Nanobody recognition of a Suppressor of fused-like protein

The target was a Suppressor of fused-like domain-containing protein from Bacteroidaceae: MKRYASHFLFLPGHGYLKQYVVEIGEGQWVSRIFPLTEEVENTEWLPGVIALLTEVETDYPHFDTCCNILTAIPPVIEEELPYLIPWLFFPFDFTTMQPGAGTQRKLLLWQ

The starting binder was a nanobody of 123 residues: EVQLVESGGGLVQPGRSLTLSCAASGFTLEYKKMGWYRQAPGKQRELVAAIWADNTKYADSVKGRFTISRDNAKNSIYLQMNSLRPEDTALYYCAKIDVGAGLDLGESDVLYWGQGTQVTVSS

Structure prediction before any mutation:
């Protein structure tokens, strides 16, 4: 299992979760998401924004202009996690909450 | 539209090698779950090997003999089959597997199948 955290976790169509951990399990993309605390072990901090995209959103990227800051994981997201693919977007424009011209995306791997 | 086209099957003697190829169109392979399945006469299709990003999984019966690989530039996956045995005789299918599939990777987890390429291992 591998864990990543960033400034925000973006859930298209829903909004942003501040400082969440994304856990990637063996044989799956996303197994769990939960808030980052000081006691979370084996977590790599990444600059930028982690987005959880469906296959369609990955193939046809429409970065949502939504700026909602969520206080909890929407229940539908918990059921959809096995279908979400974790991407790091870096560098990210935190003033507009959008990718900039130089933003690249990188698939987050188990290893 | 999604298409998967297998090639490289044939008749070979036991102990020899074959390389199967699968050219994909209608989507990019890079992060998708892709696999090779095989069906022997009278049996269900079974997973042979799967690849997703830098991860691979193999059926126990082929570990150490078969290797799955991906070439993103050619949008293709390959199955290198070494030390072939008569029990490897089957119709081999390239498959695009549901991104949400767990580690079982059974045939019900497959979204798209290729047409299949026959491998026959016989004296």
């Amino acid at each position: 299992m591998k864990r990543y955290a960033s400034h925000f976790l973006f859930l298209p169509g829903h909004g942003y979760l501040k400082q969440y951990v994304v856990e990637i399990g063996e044989g799956q993309w996303v197994s769990r998401i939960f808030p980052l605390t000081e006691e979370v072990e084996n977590t790599e901090w990444l600059p930028g924004v982690i987005a959880l995209l469906t296959e369609v959103e990955t193939d046809y990227p429409h970065f949502d202009t939504c700026c909602n800051i969520l206080t909890a994981i929407p229940p539908v997201i918990e059921e959809e996690l096995p279908y979400l693919i974790p991407w790091l977007f870096f560098p990210f424009d935190f003033t507009t909450m959008q990718p900039g011209a130089g933003t690249q995306r990188k698939l987050l791997l188990w290893q | 539209e999604v298409q998967l086209v297998e090639s490289g099957g044939g008749l070979v003697q036991p102990g020899r090698s074959l390389t199967l190829s699968c050219a994909a169109s209608g989507f990019t392979l890079e992060y998708k779950k892709m696999g090779w399945y095989r069906q022997a006469p009278g049996k269900q299709r079974e997973l042979v090997a799967a690849i997703w990003a830098d991860n691979t999984k193999y059926a126990d019966s082929v570990k150490g003999r078969f290797t799955i690989s991906r070439d993103n530039a050619k949008n293709s996956i390959y199955l290198q089959m070494n030390s072939l045995r008569p029990e490897d005789t089957a119709l081999y299918y390239c498959a695009k597997i549901d991104v949400g599939a767990g580690l079982d990777l059974g045939e019900s987890d497959v979204l798209y199948w290729g047409q299949g390429t026959q491998v026959t291992v016989s004296s």

The site combined acidic and hydrophobic surfaces. The target's helical residues E55 and D59 formed salt bridges with binder K96 and K32, respectively, while its strand residues I85 and W87 met binder Y31. Target loops bearing E26, G27, W29 and Y83 lay against the binding loops CDR2 and CDR3. Numbering is sequential along each chain and follows no antibody scheme.

All structures and binding effects described here were computed, and only experiments could confirm them. Each round began from the current lead, initially the starting nanobody.

Round 1. The edit L103→K replaced a CDR3 leucine that rested against target E26 and G27. The predicted result was a setback. The variant could not be placed reliably on the target, so there was no evidence that the lysine paired with the nearby glutamate.

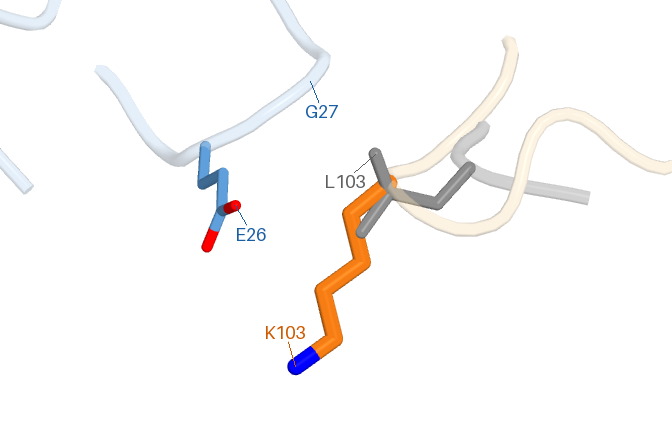
L103→K is shown beside target E26 and G27, with the old side chain gray, the new one orange and target residues blue. Only one of the repeated predictions is pictured each time, with dashes for its possible hydrogen bonds; a bond that most other predictions lack is treated as absent in the text.

Round 2. Y31→I in CDR1 was paired with G100→W in CDR3. The tyrosine had packed against target T58, I85 and W87 and hydrogen-bonded to D59, while the glycine grazed P82 and Y83. For this variant, predicted affinity declined sharply. No dependable binding geometry emerged; the lost tyrosine contacts, the added bulk or both may have been responsible.

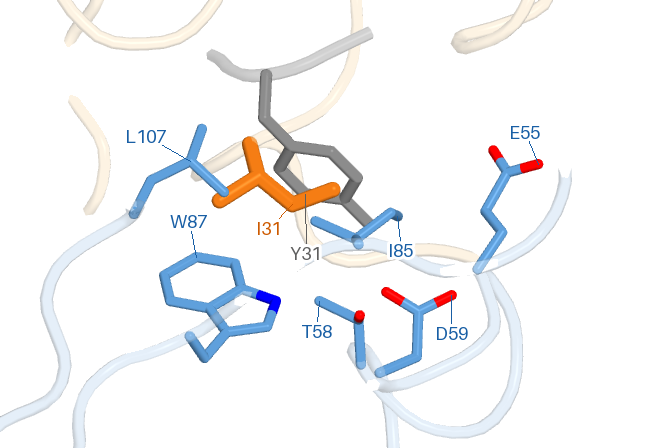
Y31→I is shown with target T58, D59, I85 and W87.

Round 3. Y31→N and L103→S put small polar groups in place of the tyrosine on target I85 and W87 and the leucine on E26 and G27. The edits severely compromised modelled affinity. Their contacts were uncertain, but removing nonpolar surface from two loops at once was a plausible cause.

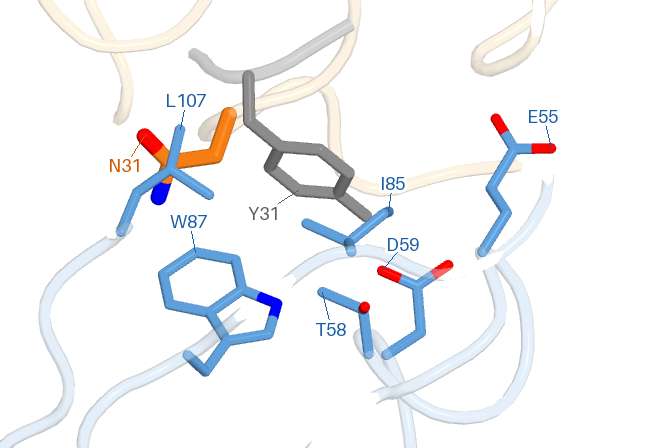
Y31→N is shown among target T58, D59, I85 and W87.

Round 4. Y31→F kept the ring that lay against target T58, I85 and W87 but removed the hydroxyl from the residue that bonded to D59. The calculation indicated a setback. Although no reliable complex was obtained, so small a change suggested that the hydroxyl helped to hold the starting arrangement.

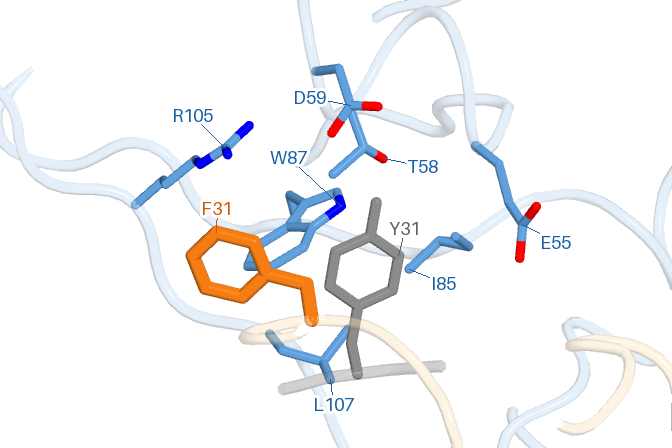
Y31→F is shown with target T58, D59, I85, W87 and R105.

Round 5. Y31→L removed the ring from target I85 and W87, while K32→R altered the CDR1 lysine that touched E55 and paired with D59. For the double variant, computed affinity fell steeply. Its placement was unresolved. Arginine preserved the charge, which cast suspicion on the leucine, but neither edit was tested alone.

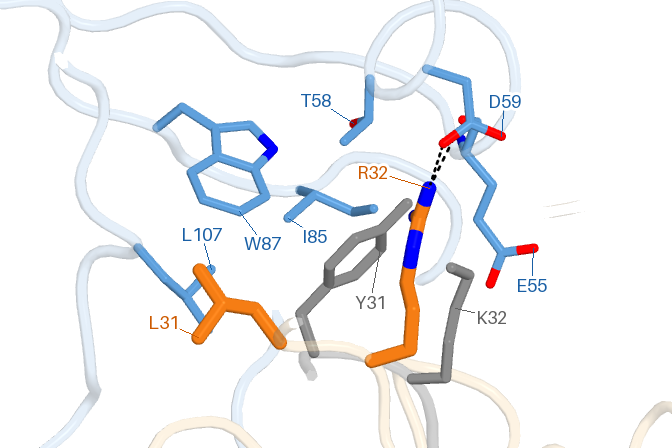
Y31→L and K32→R are shown with target E55, D59, I85 and W87.

Round 6. Y31→V substituted a short, branched side chain for the tyrosine that reached target T58, D59, I85 and W87. The edit compromised predicted affinity. New contacts could not be assigned, but valine presumably lacked both the reach and the polar tip of tyrosine.

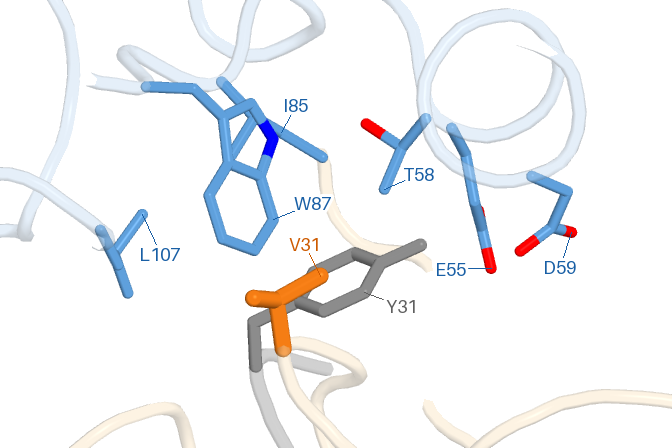
Y31→V is shown beside target T58, D59, I85 and W87.

Round 7. A53→G removed a CDR2 methyl group that lay on target W29, and G102→Y enlarged a CDR3 residue that scarcely met G27. In sum, the pair was a large predicted setback. With no trustworthy structure, crowding by the tyrosine could not be separated from loss of the methyl.

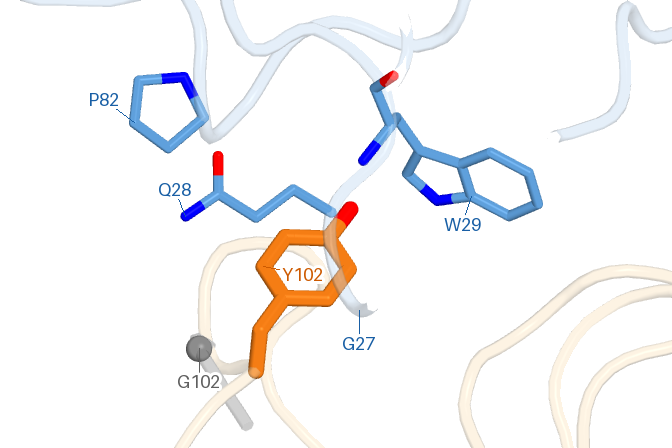
G102→Y is overlaid on the earlier pose near target G27, Q28, W29 and P82.

Round 8. K96→E reversed the charge of the CDR3 lysine that formed a salt bridge with target E55. For this variant, expected affinity dropped greatly. The model settled on no clear orientation, probably because an attractive pair had become two mutually repelling carboxylates.

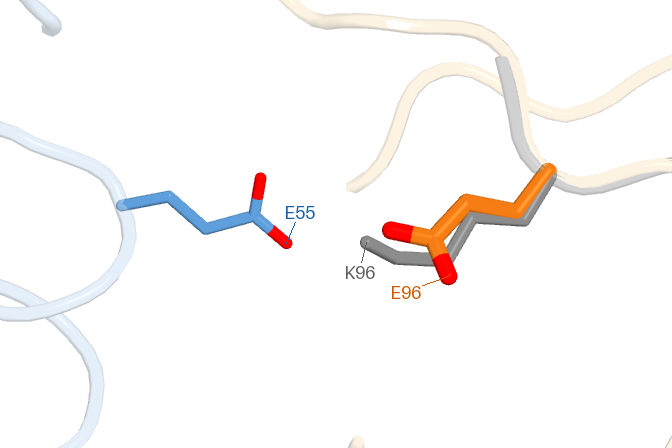
K96→E is overlaid on the earlier pose beside target E55.

Round 9. A53→W and D54→I made CDR2 bulkier and more hydrophobic where the alanine met target W29 and the aspartate brushed L109. The edits weakened predicted binding. The geometry remained in doubt, and the added nonpolar surface may have found no complementary space.

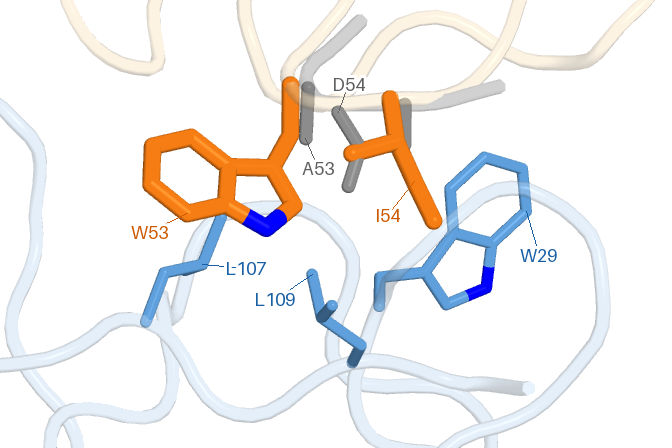
A53→W and D54→I are shown with target W29, L107 and L109.

Round 10. A53→D introduced a charge beside target W29, and G100→A added a methyl near P82 and Y83. The modelled outcome was a setback. No contacts could be trusted; either the cost of burying a carboxylate or the loss of glycine's flexibility could have accounted for it.

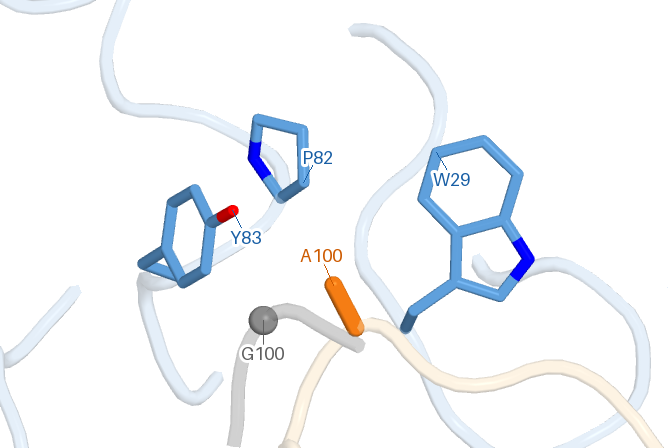
G100→A is shown with target W29, P82 and Y83.

Round 11. G100→M placed a long, flexible side chain where the binder had only skimmed target P82 and Y83. For this variant, computed affinity declined. The complex was poorly defined, but the result suggested that the loop had little spare room or needed a backbone conformation suited to glycine.

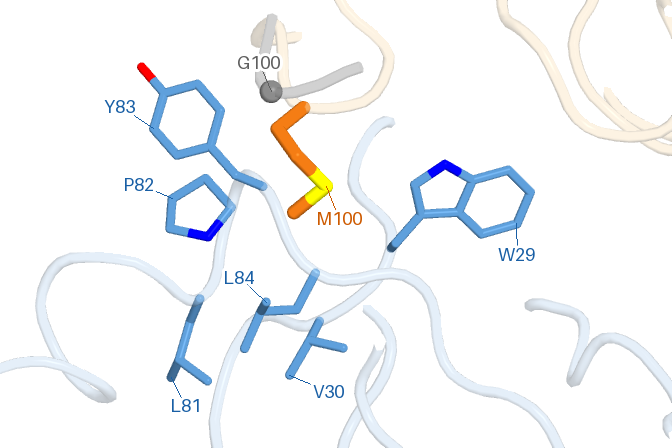
G100→M is overlaid on the earlier pose among target W29, L81, P82 and Y83.

Round 12. L103→E put an acid in place of the leucine lying on target E26 and G27. The edit reduced predicted affinity, and no convincing pose was found. Repulsion from E26 was possible, but lysine had also fared poorly, so lost leucine packing was the simpler inference for this lead.

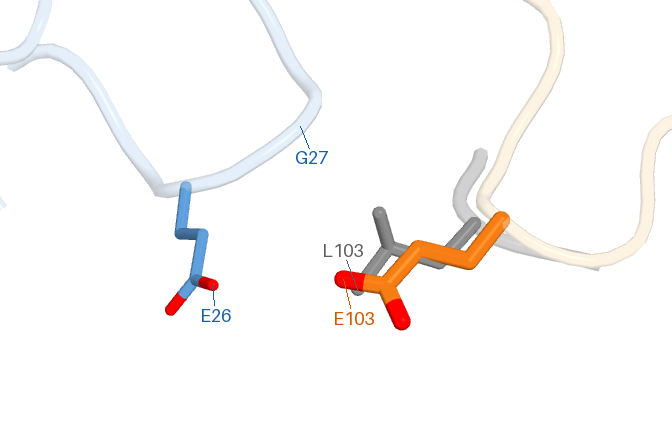
L103→E is shown beside target E26 and G27.

Round 13. N55→Y enlarged a CDR2 asparagine in marginal contact with target W110. The prediction amounted to a neutral change, and the edit was not kept. The tyrosine lay against target L109, and binder D98 gained packing and a hydrogen bond with Y83. However, binder K33 lost its bond to the G27 backbone and binder W52 left W29, so gains and losses apparently cancelled.

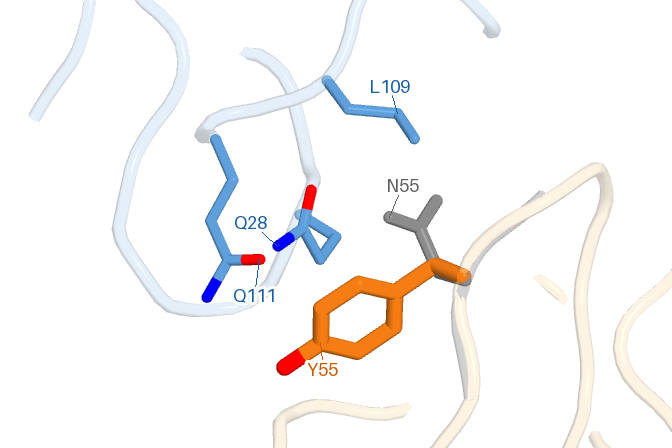
N55→Y is shown near target Q28, L109 and Q111, with the earlier binder overlaid on the variant's pose.

Round 14. G100→F introduced a rigid ring at the glycine bordering target P82 and Y83. For this variant, modelled affinity declined sharply. No credible arrangement was obtained, but a heavier penalty than for methionine was consistent with a confined space that a stiff ring could not adapt to.

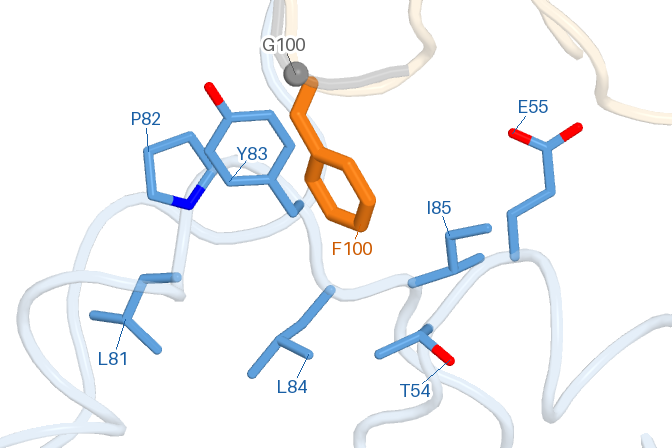
G100→F is overlaid on the earlier pose among target E55, P82, Y83 and I85.

Round 15. L103→N exchanged the leucine on target E26 and G27 for a neutral amide of similar size. The edit compromised expected affinity, leaving the starting nanobody as the current lead. Its contacts were indeterminate, but poor results with positive, negative and neutral polar groups implied that the starting pose favored nonpolar packing here.

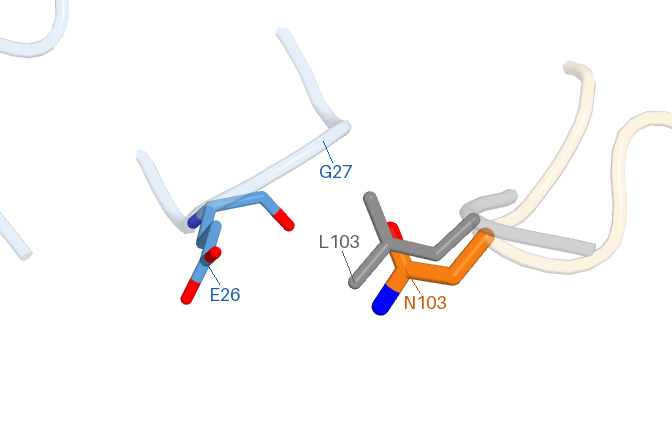
L103→N is overlaid on the earlier pose beside target E26 and G27.

Round 16. W52→M and A53→G trimmed two CDR2 residues that rested on target W29, the tryptophan also touching G27. The predicted result was a large improvement, and the variant became the current lead. The nanobody shifted, bringing M52 against target I85, L107 and W110 and leaving G53 just within reach of W87. Binder K33 and A50 gained packing with W110, and binder Y31 traded I85 for R105. K33 gave up its bond to the target's G27 backbone, and binder L103 left E26. A slimmer, more flexible CDR2 probably allowed a better fit to this hydrophobic surface, although neither edit could be credited alone.

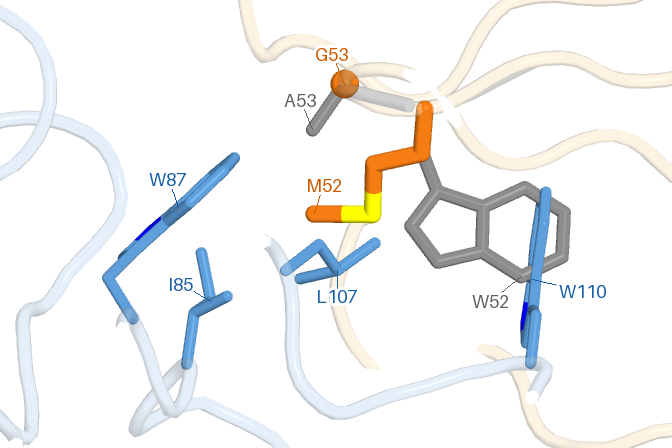
W52→M and A53→G are shown with target I85, W87, L107 and W110, with the earlier binder overlaid on the variant's pose.

Round 17. L103→K was applied to the current lead, in which the leucine now lay against target G27 and Q28. For this variant, predicted affinity improved, and the edit was carried forward. Lysine retained both contacts and added a hydrogen bond between its own backbone and that of G27. No salt bridge appeared, so the side chain may have helped indirectly by letting the loop settle. The contrast with round 1 probably reflected the shifted pose.

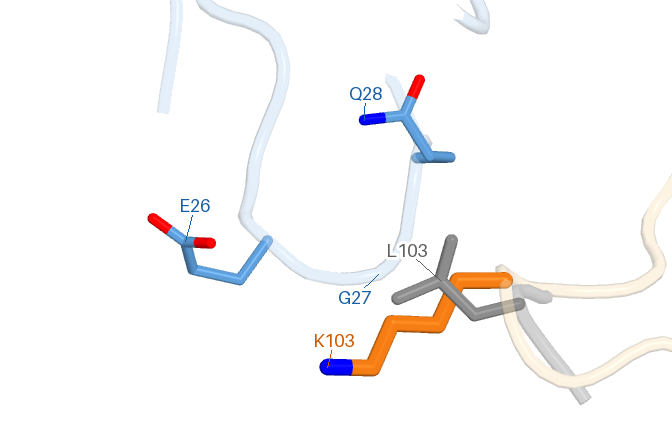
L103→K is shown with target E26, G27 and Q28.

Round 18. K103→R changed the basic group of the residue that bonded to target G27 and packed against G27 and Q28. The edit left computed affinity about the same, and lysine was retained. Arginine preserved both G27 interactions but lost Q28, suggesting that the Q28 contact mattered little.

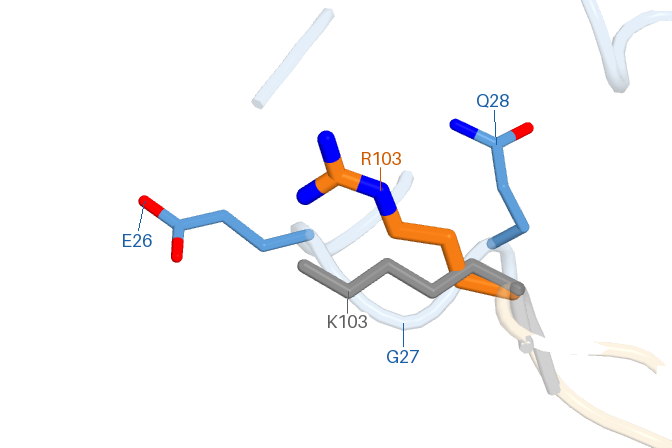
K103→R is shown beside target E26, G27 and Q28.

Round 19. V99→A shortened a CDR3 side chain that touched target E55, Y83 and I85. The modelled change was neutral, and valine stayed. Alanine still met E55 and Y83 but no longer reached I85, and binder N55 lost its packing with W110. Those contacts appeared dispensable in this setting.

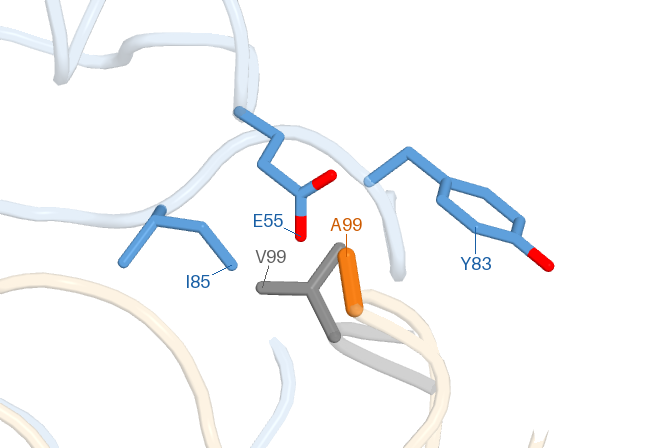
V99→A is shown with target E55, Y83 and I85.

The best design came from round 17, carried W52→M, A53→G and L103→K, and was predicted to bind far better than the start, with a confidently modelled interface: EVQLVESGGGLVQPGRSLTLSCAASGFTLEYKKMGWYRQAPGKQRELVAAIMGDNTKYADSVKGRFTISRDNAKNSIYLQMNSLRPEDTALYYCAKIDVGAGKDLGESDVLYWGQGTQVTVSS

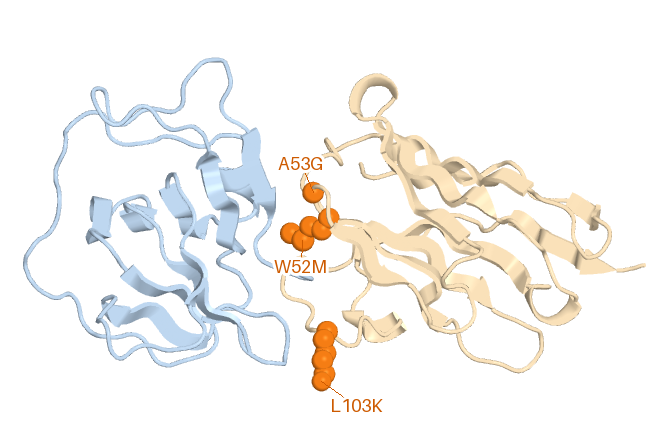
The final complex is shown with the target pale blue, the binder pale orange and the side chains that differ from the start as orange spheres.

Overall, the predictions favored a binder that covered the target's hydrophobic I85, L107 and W110. Flexible M52, paired with glycine at 53, reached all three, while binder K33, A50, N55, K57 and L105 gathered around W110. They also favored a positive charge at binder position 96 opposite target E55, accompanied by the salt bridge from binder K32 to D59. Tyrosine was the best residue tried at binder position 31, where it finally packed against T58, W87 and R105, although alternatives were tested only in the starting pose.

In CDR3, the predictions favored glycine at 100, whose backbone ultimately bonded to target W29. After the shift, they accepted valine or alanine at 99 and favored lysine or arginine at 103. They argued against an acid at 96, bulk at 100 and replacement of Y31, and against polar residues at 103 while CDR2 retained its original W52 and A53.